# Changes to a minibinder against a Campylobacter DUF6985 protein

The binder covered a surface of the Campylobacter DUF6985 domain-containing protein made up of strands, their neighbouring loops and a short helical stretch, where basic and acidic side chains lay among nonpolar ones. All structures and shifts in binding described here were predicted, not measured.

Target sequence: MLKTINDSVFGEISYKHSWFKEDEVVFFGKLQKVKIKIKAFKGEEILQSQRDNYKIFKWFIQQNLSEIYKNLQEYCEKFYETNEKIEQILELTSIYFARDGSWGMLFESKYDVENGLAILFNNDSMIVNSQDVLL

Starting binder, a helical design of 84 residues: MSIKEELEQTRKELKKALKKTKDPGEKKAIRLAEKAVAVVIEAYGREPDAKVENWADRAVTVGAKKKDNPIIAKAAKVIEKALQ

Backbone model:
């Protein structure tokens, strides 16, 4: 049986090796089911920075949608050497909340099945790379 | 057999399955599972960091989608056992 708590901001979340729950976000023009992942080692409290990022993450994505698409598209064109639209390449699977104040979006990628893709946000920056590099 | 030995045996089975599998999609799923098992072996005995947890999560997700592939399903189960 998974440990479950009711966090004041995240709501009901379960723990294995990080806190998680299901949520939904509009991306690629449609409602996407995503897994919320909140990093904490066993015994660590959820950080207020993680909660603050969660409160605004849906708004942030919508406000910065063009810049997010641009960064993802530029990476795919450069690294995968394709002009295919990113909605045909990437599947959004998770929103990740790190302990250092960063958070981001995790994708499966048809051109890099092993390593996937991520975009991480930290204050004024957006960084795109494989999930293996960025996590 | 210890859990670490189960992981190592499962990795060997994944490598054999990779050589036998012709379908590109199935081959990619087996490769992902093999990589995830390798990462879990390397981290065995330590609390998983974000990278290890992410690999494990991805492998379990593939196992749920590929229930009919016995070695992928086995990999997901042994990873879950190892990370309890």
């Amino acid at each position: 049986m998974l440990k479950t708590i009711n966090d004041s901001v995240f709501g009901e979340i379960s723990y294995k090796h990080s806190w998680f729950k299901e949520d939904e976000v509009v991306f690629f023009g449609k409602l996407q089911k995503v897994k919320i992942k909140i990093k904490a080692f066993k015994g660590e409290e959820i950080l207020q920075s993680q909660r603050d990022n969660y409160k605004i993450f849906k708004w942030f994505i919508q406000q910065n949608l063009s810049e997010i698409y641009k960064n993802l598209q530029e990476y795919c064109e450069k690294f995968y050497e394709t002009n295919e639209k990113i909605e045909q390449i990437l599947e959004l699977t998770s929103i990740y909340f790190a302990r250092d104040g960063s958070w981001g979006m995790l994708f499966e990628s048809k051109y890099d099945v092993e390593n996937g893709l991520a975009i991480l946000f930290n204050n004024d920056s957006m960084i795109v790379n494989s999930q293996d590099v960025l996590l | 057999m210890s859990i670490k030995e189960e992981l190592e045996q499962t990795r060997k089975e994944l490598k054999k399955a990779l050589k036998k599998t012709k379908d590109p999609g199935e081959k990619k799923a087996i490769r992902l599972a093999e990589k995830a098992v390798a990462v879990v072996i390397e981290a065995y005995g330590r609390e998983p960091d974000a990278k290890v947890e992410n690999w494990a999560d991805r492998a379990v997700t593939v196992g749920a989608k590929k229930k009919d592939n016995p070695i992928i399903a086995k990999a997901a189960k042994v990873i879950e056992k190892a990370l309890q």

Each mutant was made from, and compared with, the current lead, meaning the best design up to that point.

## E47W

E47W brought a large predicted loss in complex formation. Glu47, in a binder loop, had rested against target Phe41 and hydrogen-bonded to the backbone of target Lys42. With tryptophan, the binder could not be placed reliably, perhaps because an indole cannot accept hydrogen bonds as a carboxylate does.

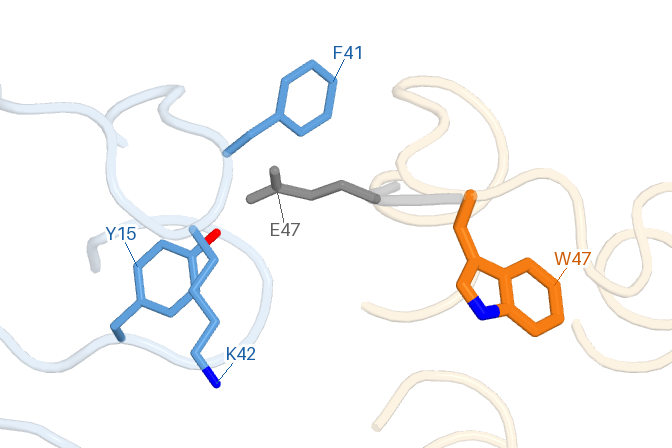
E47W beside target Tyr15, Phe41 and Lys42, with the old side chain gray, the new one orange and target residues blue. Throughout, dashed lines are the polar contacts of just the one model drawn; the text goes by what most predictions agree on, which may be fewer bonds.

## E47H

The E47H mutant was predicted to bind far more weakly than the starting design. No dependable complex emerged. Histidine is smaller and more polar than tryptophan, yet apparently it too was a poor substitute for the flexible, charged glutamate beside target Phe41.

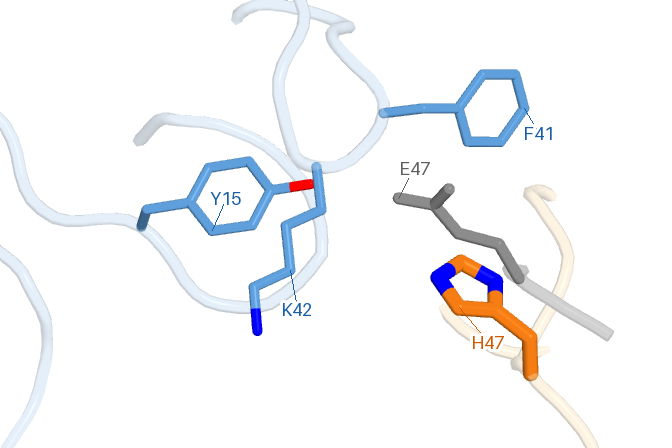
E47H with target Tyr15, Phe41 and Lys42.

## D49I+K51R+R58H

According to the model, D49I+K51R+R58H greatly decreased binding. Binder Asp49 had only grazed the target, while Lys51 on helix 3 bonded to the backbone of target Asp132. Binder Arg58 had formed a salt bridge with target Glu108 and hydrogen bonds to the backbone of Val113 and Glu114. The mutant's placement was uncertain. Histidine probably could not span arginine's network, though no change was isolated.

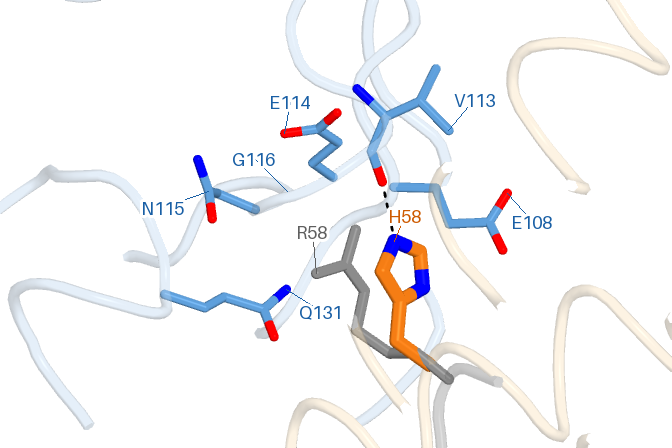
R58H among target Glu108, Val113 and Glu114.

## R31K+W55R+R58N

The computed consequence of R31K+W55R+R58N was a large loss in binding. Binder Arg31 and Trp55 had lain against target Glu114, with Trp55 also hydrogen-bonding to target Asp132. No clear binding mode remained. A neutral Asn58 could not keep the salt bridge to target Glu108, but any of the changes may have contributed.

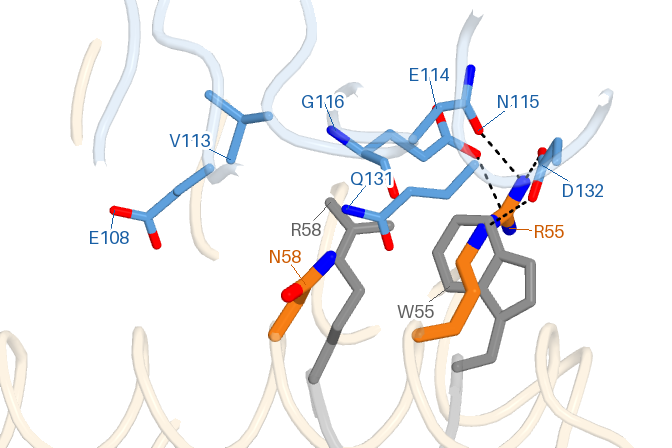
W55R and R58N near target Glu108, Glu114 and Asp132.

## K51R+E80K+Q84D

The K51R+E80K+Q84D mutant was a far stronger predicted binder and became the current lead. Binder Arg51 kept the backbone hydrogen bond to target Asp132, added a salt bridge to it and leaned on target Leu135. On binder helix 4, Lys80 gave up the salt bridge that Glu80 had made with target Lys16, while binder residue 84 stayed peripheral.

Elsewhere, binder Leu32, Lys35 and Asp49 gained contacts with target Val113, Asp132 and Phe41, respectively. Binder Trp55 lost its hydrogen bond, and Asp57 and Leu83 lost some packing. Arginine's broad, charged tip plausibly suited an acid lying beside a leucine, but the gain belonged to the changes together.

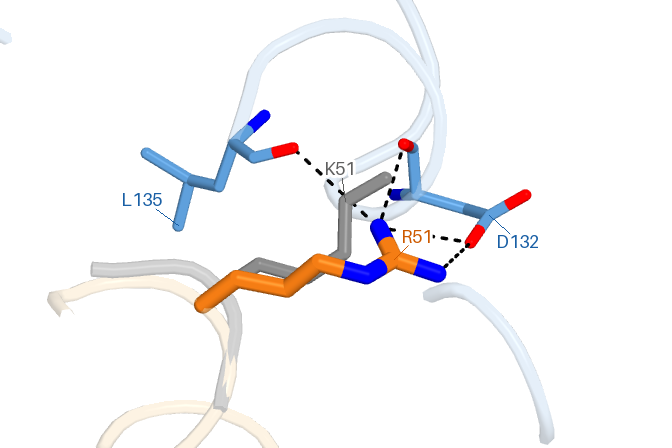
K51R with target Asp132 and Leu135.

## L32A

In the model, L32A sharply decreased binding. Leu32, on binder helix 2, had nestled against target Val113 and Glu114. Alanine left the complex poorly defined, possibly because a methyl group was too short to reach that loop.

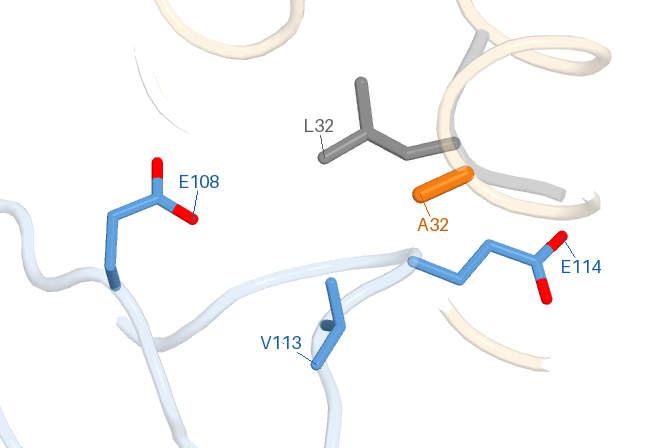
L32A near target Glu108, Val113 and Glu114.

## E47W+R51E+N54T

For E47W+R51E+N54T, the prediction was a large loss in complex formation. Binder Asn54 had hydrogen-bonded to target Lys37 and Gln131 and touched Leu135. The mutant had no trustworthy placement. E47W had already been harmful alone, and R51E put a negative charge where arginine had paired with target Asp132, so the part played by N54T was unclear.

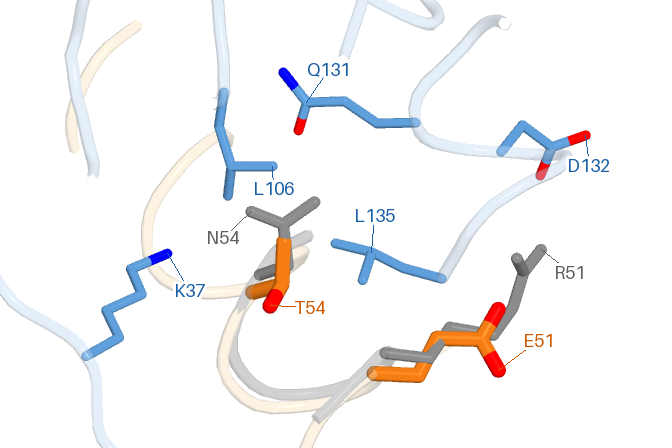
N54T and R51E, laid onto the earlier design's pose, with target Lys37, Gln131, Asp132 and Leu135.

## K28V

The K28V mutant was expected to bind much more weakly than the current lead. On binder helix 2, valine touched target Val113 as lysine had, so the contacts did not explain the drop.

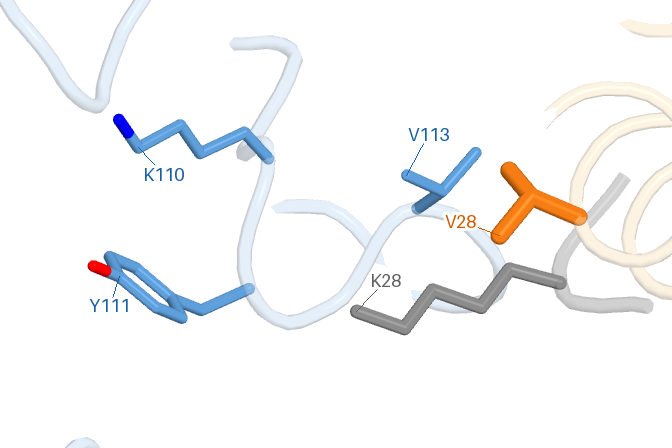
K28V beside target Lys110, Tyr111 and Val113.

## D49G+R58K+K65Y

Modelled binding fell steeply with D49G+R58K+K65Y. Binder Asp49 had contacted target Phe41, while binder Arg58 and Lys65 had paired with target Glu108 and Glu91, respectively. The new complex was unresolved. Lysine at 58 kept the charge but offered less hydrogen bonding, glycine may have loosened the loop, and tyrosine removed a charge; these effects could not be separated.

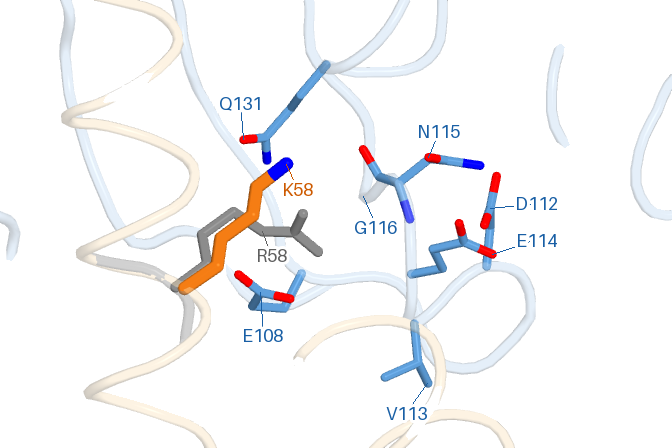
R58K, laid onto the earlier design's pose, with target Glu108, Val113, Glu114 and Asn115.

## E47Q+E53M+K65L

E47Q+E53M+K65L led to a large computed loss in complex formation. Glu53, on binder helix 3, had sat against target His17 and hydrogen-bonded to the side chain and backbone of Ser18, a role methionine is ill suited to fill. No convincing pose was found. Each change removed an interface charge, so none could be singled out.

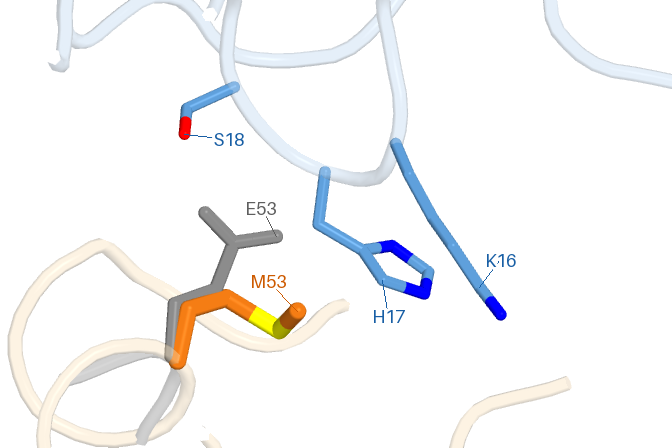
E53M, laid onto the earlier design's pose, with target Lys16, His17 and Ser18.

## P48T+R51K+N54F

The P48T+R51K+N54F mutant was a far weaker predicted binder than the current lead. Binder Pro48 had lain against target His17, its backbone bonding to target Lys39. The mutant's position was left in doubt. Phenylalanine could not reproduce the hydrogen bonds of binder Asn54, although losing the rigid proline or Arg51 may also have mattered.

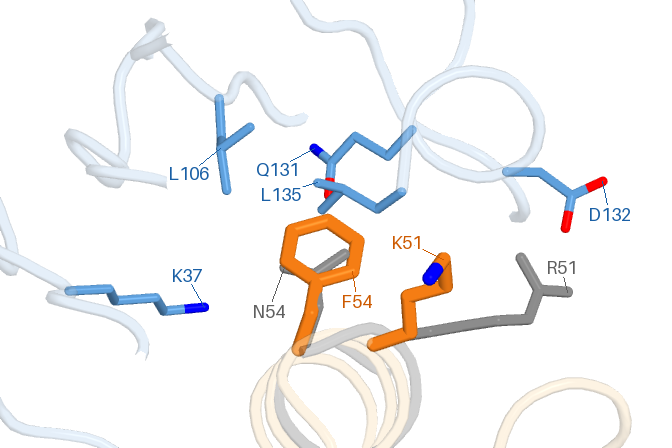
R51K and N54F, laid onto the earlier design's pose, with target Lys37, Gln131, Asp132 and Leu135.

## A50D

According to the model, A50D greatly reduced binding. Ala50, early in binder helix 3, had fitted against target Lys39 and Tyr96. Aspartate gave no reliable complex despite the nearby lysine, suggesting too little room or too high a cost for burying a charge.

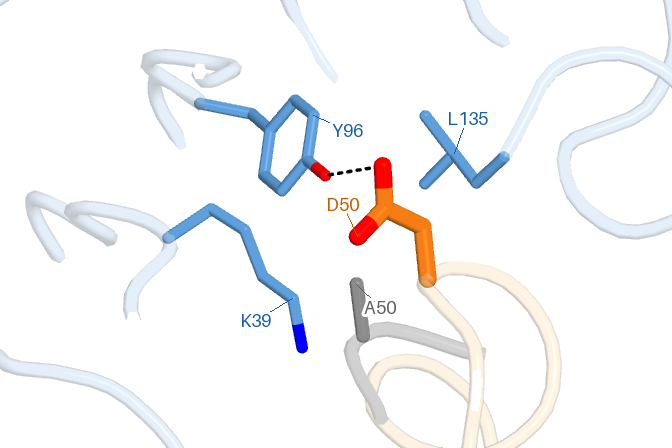
A50D among target Lys39, Tyr96 and Leu135.

## A29L+P48T+R51K

The predicted result of A29L+P48T+R51K was a large loss in binding. Binder residue 29 still only brushed target Val113. Binder Thr48 kept contact with target His17 but lost the backbone bond to Lys39. Binder Lys51 held the backbone of target Asp132 but lacked the salt bridge and the Leu135 contact. These losses offered a plausible explanation without isolating one change.

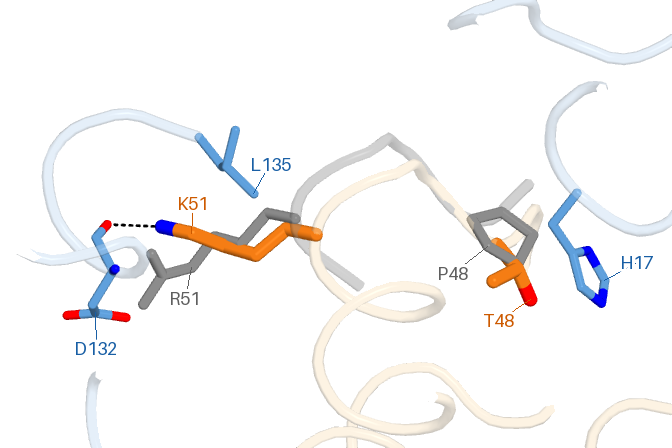
R51K and P48T with target His17, Asp132 and Leu135.

## E47N

The E47N mutant was computed to bind far more weakly than the current lead. Its interface could not be established. As with tryptophan and histidine, the result suggested that the binder's contacts with target Phe41 and Lys42 depended on glutamate's reach and charge.

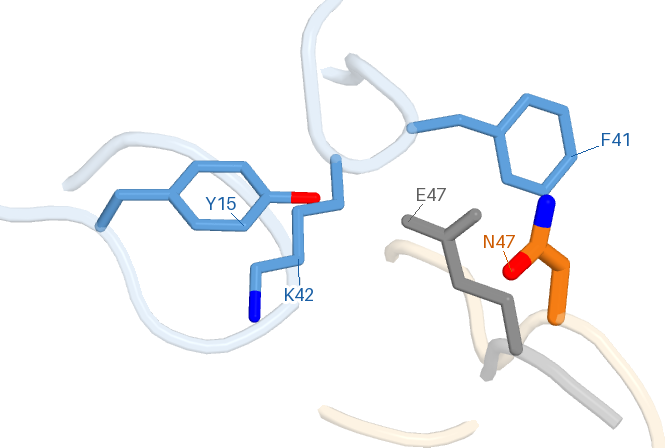
E47N beside target Tyr15, Phe41 and Lys42.

## L32Y

In the model, L32Y strongly decreased binding. The binder, whose leucine had met target Val113 and Glu114, no longer had a well-defined position. Since smaller alanine and larger tyrosine both fared badly, the site appeared to favor leucine's size and shape.

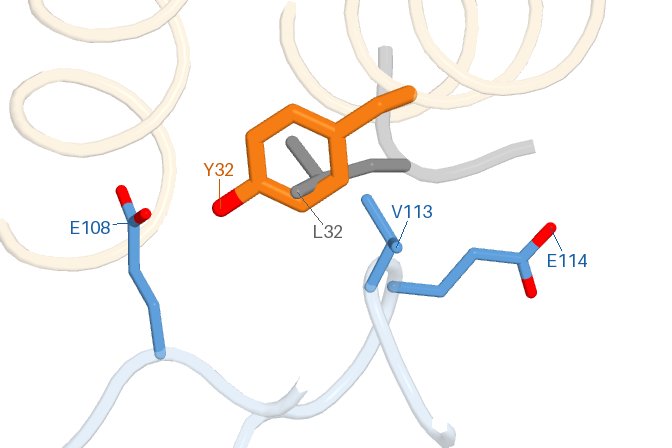
L32Y near target Glu108, Val113 and Glu114.

## R31M+R51Q+L83F

R31M+R51Q+L83F produced a large predicted loss in complex formation. Binder Arg31 had only skimmed target Glu114, and binder Leu83 had bonded to target His17 through its own backbone. No credible arrangement emerged. Neutral Gln51 could not form a salt bridge with target Asp132, making it a possible but unproven cause.

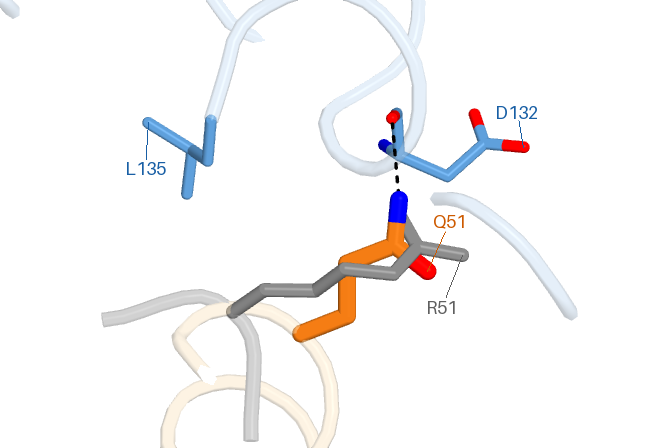
R51Q with target Asp132 and Leu135.

## W55K

The W55K mutant was a stronger predicted binder than the current lead and replaced it. Trp55, on binder helix 3, had rested on target Glu114, Asn115 and Asp132. Lysine instead hydrogen-bonded to the Glu114 backbone and formed a salt bridge with Asp132, so a flexible cation seemed to suit this acidic patch better than an aromatic ring. The gain came even though binder Arg51 lost its own salt bridge to Asp132 and binder Leu32 lost contact with target Val113.

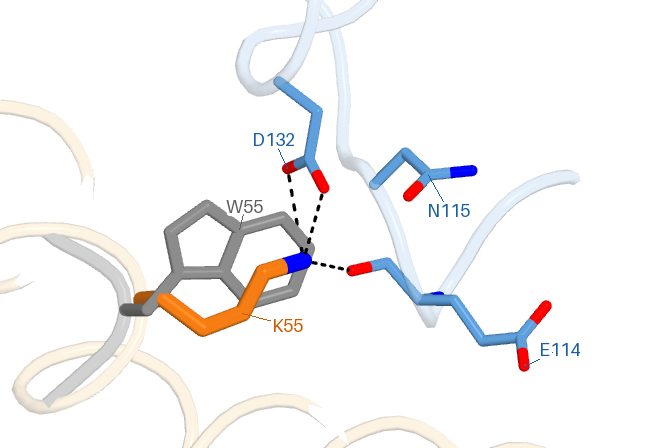
W55K among target Glu114, Asn115 and Asp132.

## K51R+W55K+E80K+Q84D

The best design overall carried K51R+W55K+E80K+Q84D. It was predicted to bind far better than the starting design, and its interface was modelled with confidence.

Final sequence: MSIKEELEQTRKELKKALKKTKDPGEKKAIRLAEKAVAVVIEAYGREPDARVENKADRAVTVGAKKKDNPIIAKAAKVIKKALD

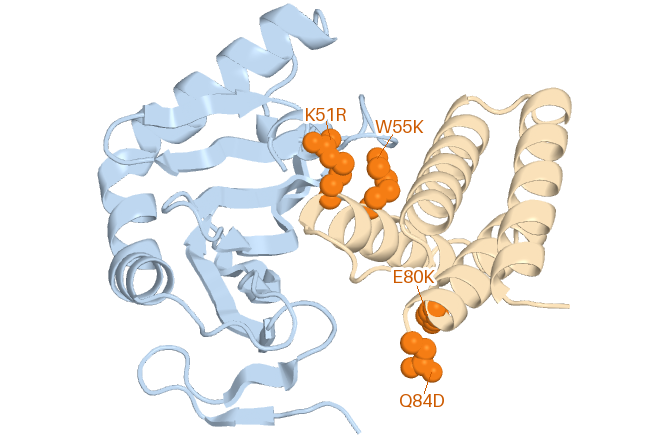
The whole final complex, with the target pale blue, the binder pale orange and side chains that differ from the start as orange spheres.

## What the target wanted from a binder

The predictions favored an interface centred on binder helix 3, with charges matched to the target's. Binder Lys55, Arg58 and Lys65 paired with target Asp132, Glu108 and Glu91, respectively, while binder Arg51 held the target backbone at Asp132 and Leu135. Binder Glu53 and Asp57 faced target lysines, and binder Asn54 linked target Lys37 and Gln131. Of these positions, only 55 was changed alone, so support for the rest came from contacts or combined changes.

Around this core, the predictions favored a binder with glutamate at 47, a small alanine at 50, a medium-sized leucine at 32 and lysine at 28, with less direct support for proline at 48. They argued against rings or a short amide at 47, an acid at 50, a much smaller or larger residue at 32, and valine at 28. Every combination that replaced binder Arg51, Asn54 or Arg58 was also predicted to bind far worse, so those side chains appeared worth keeping.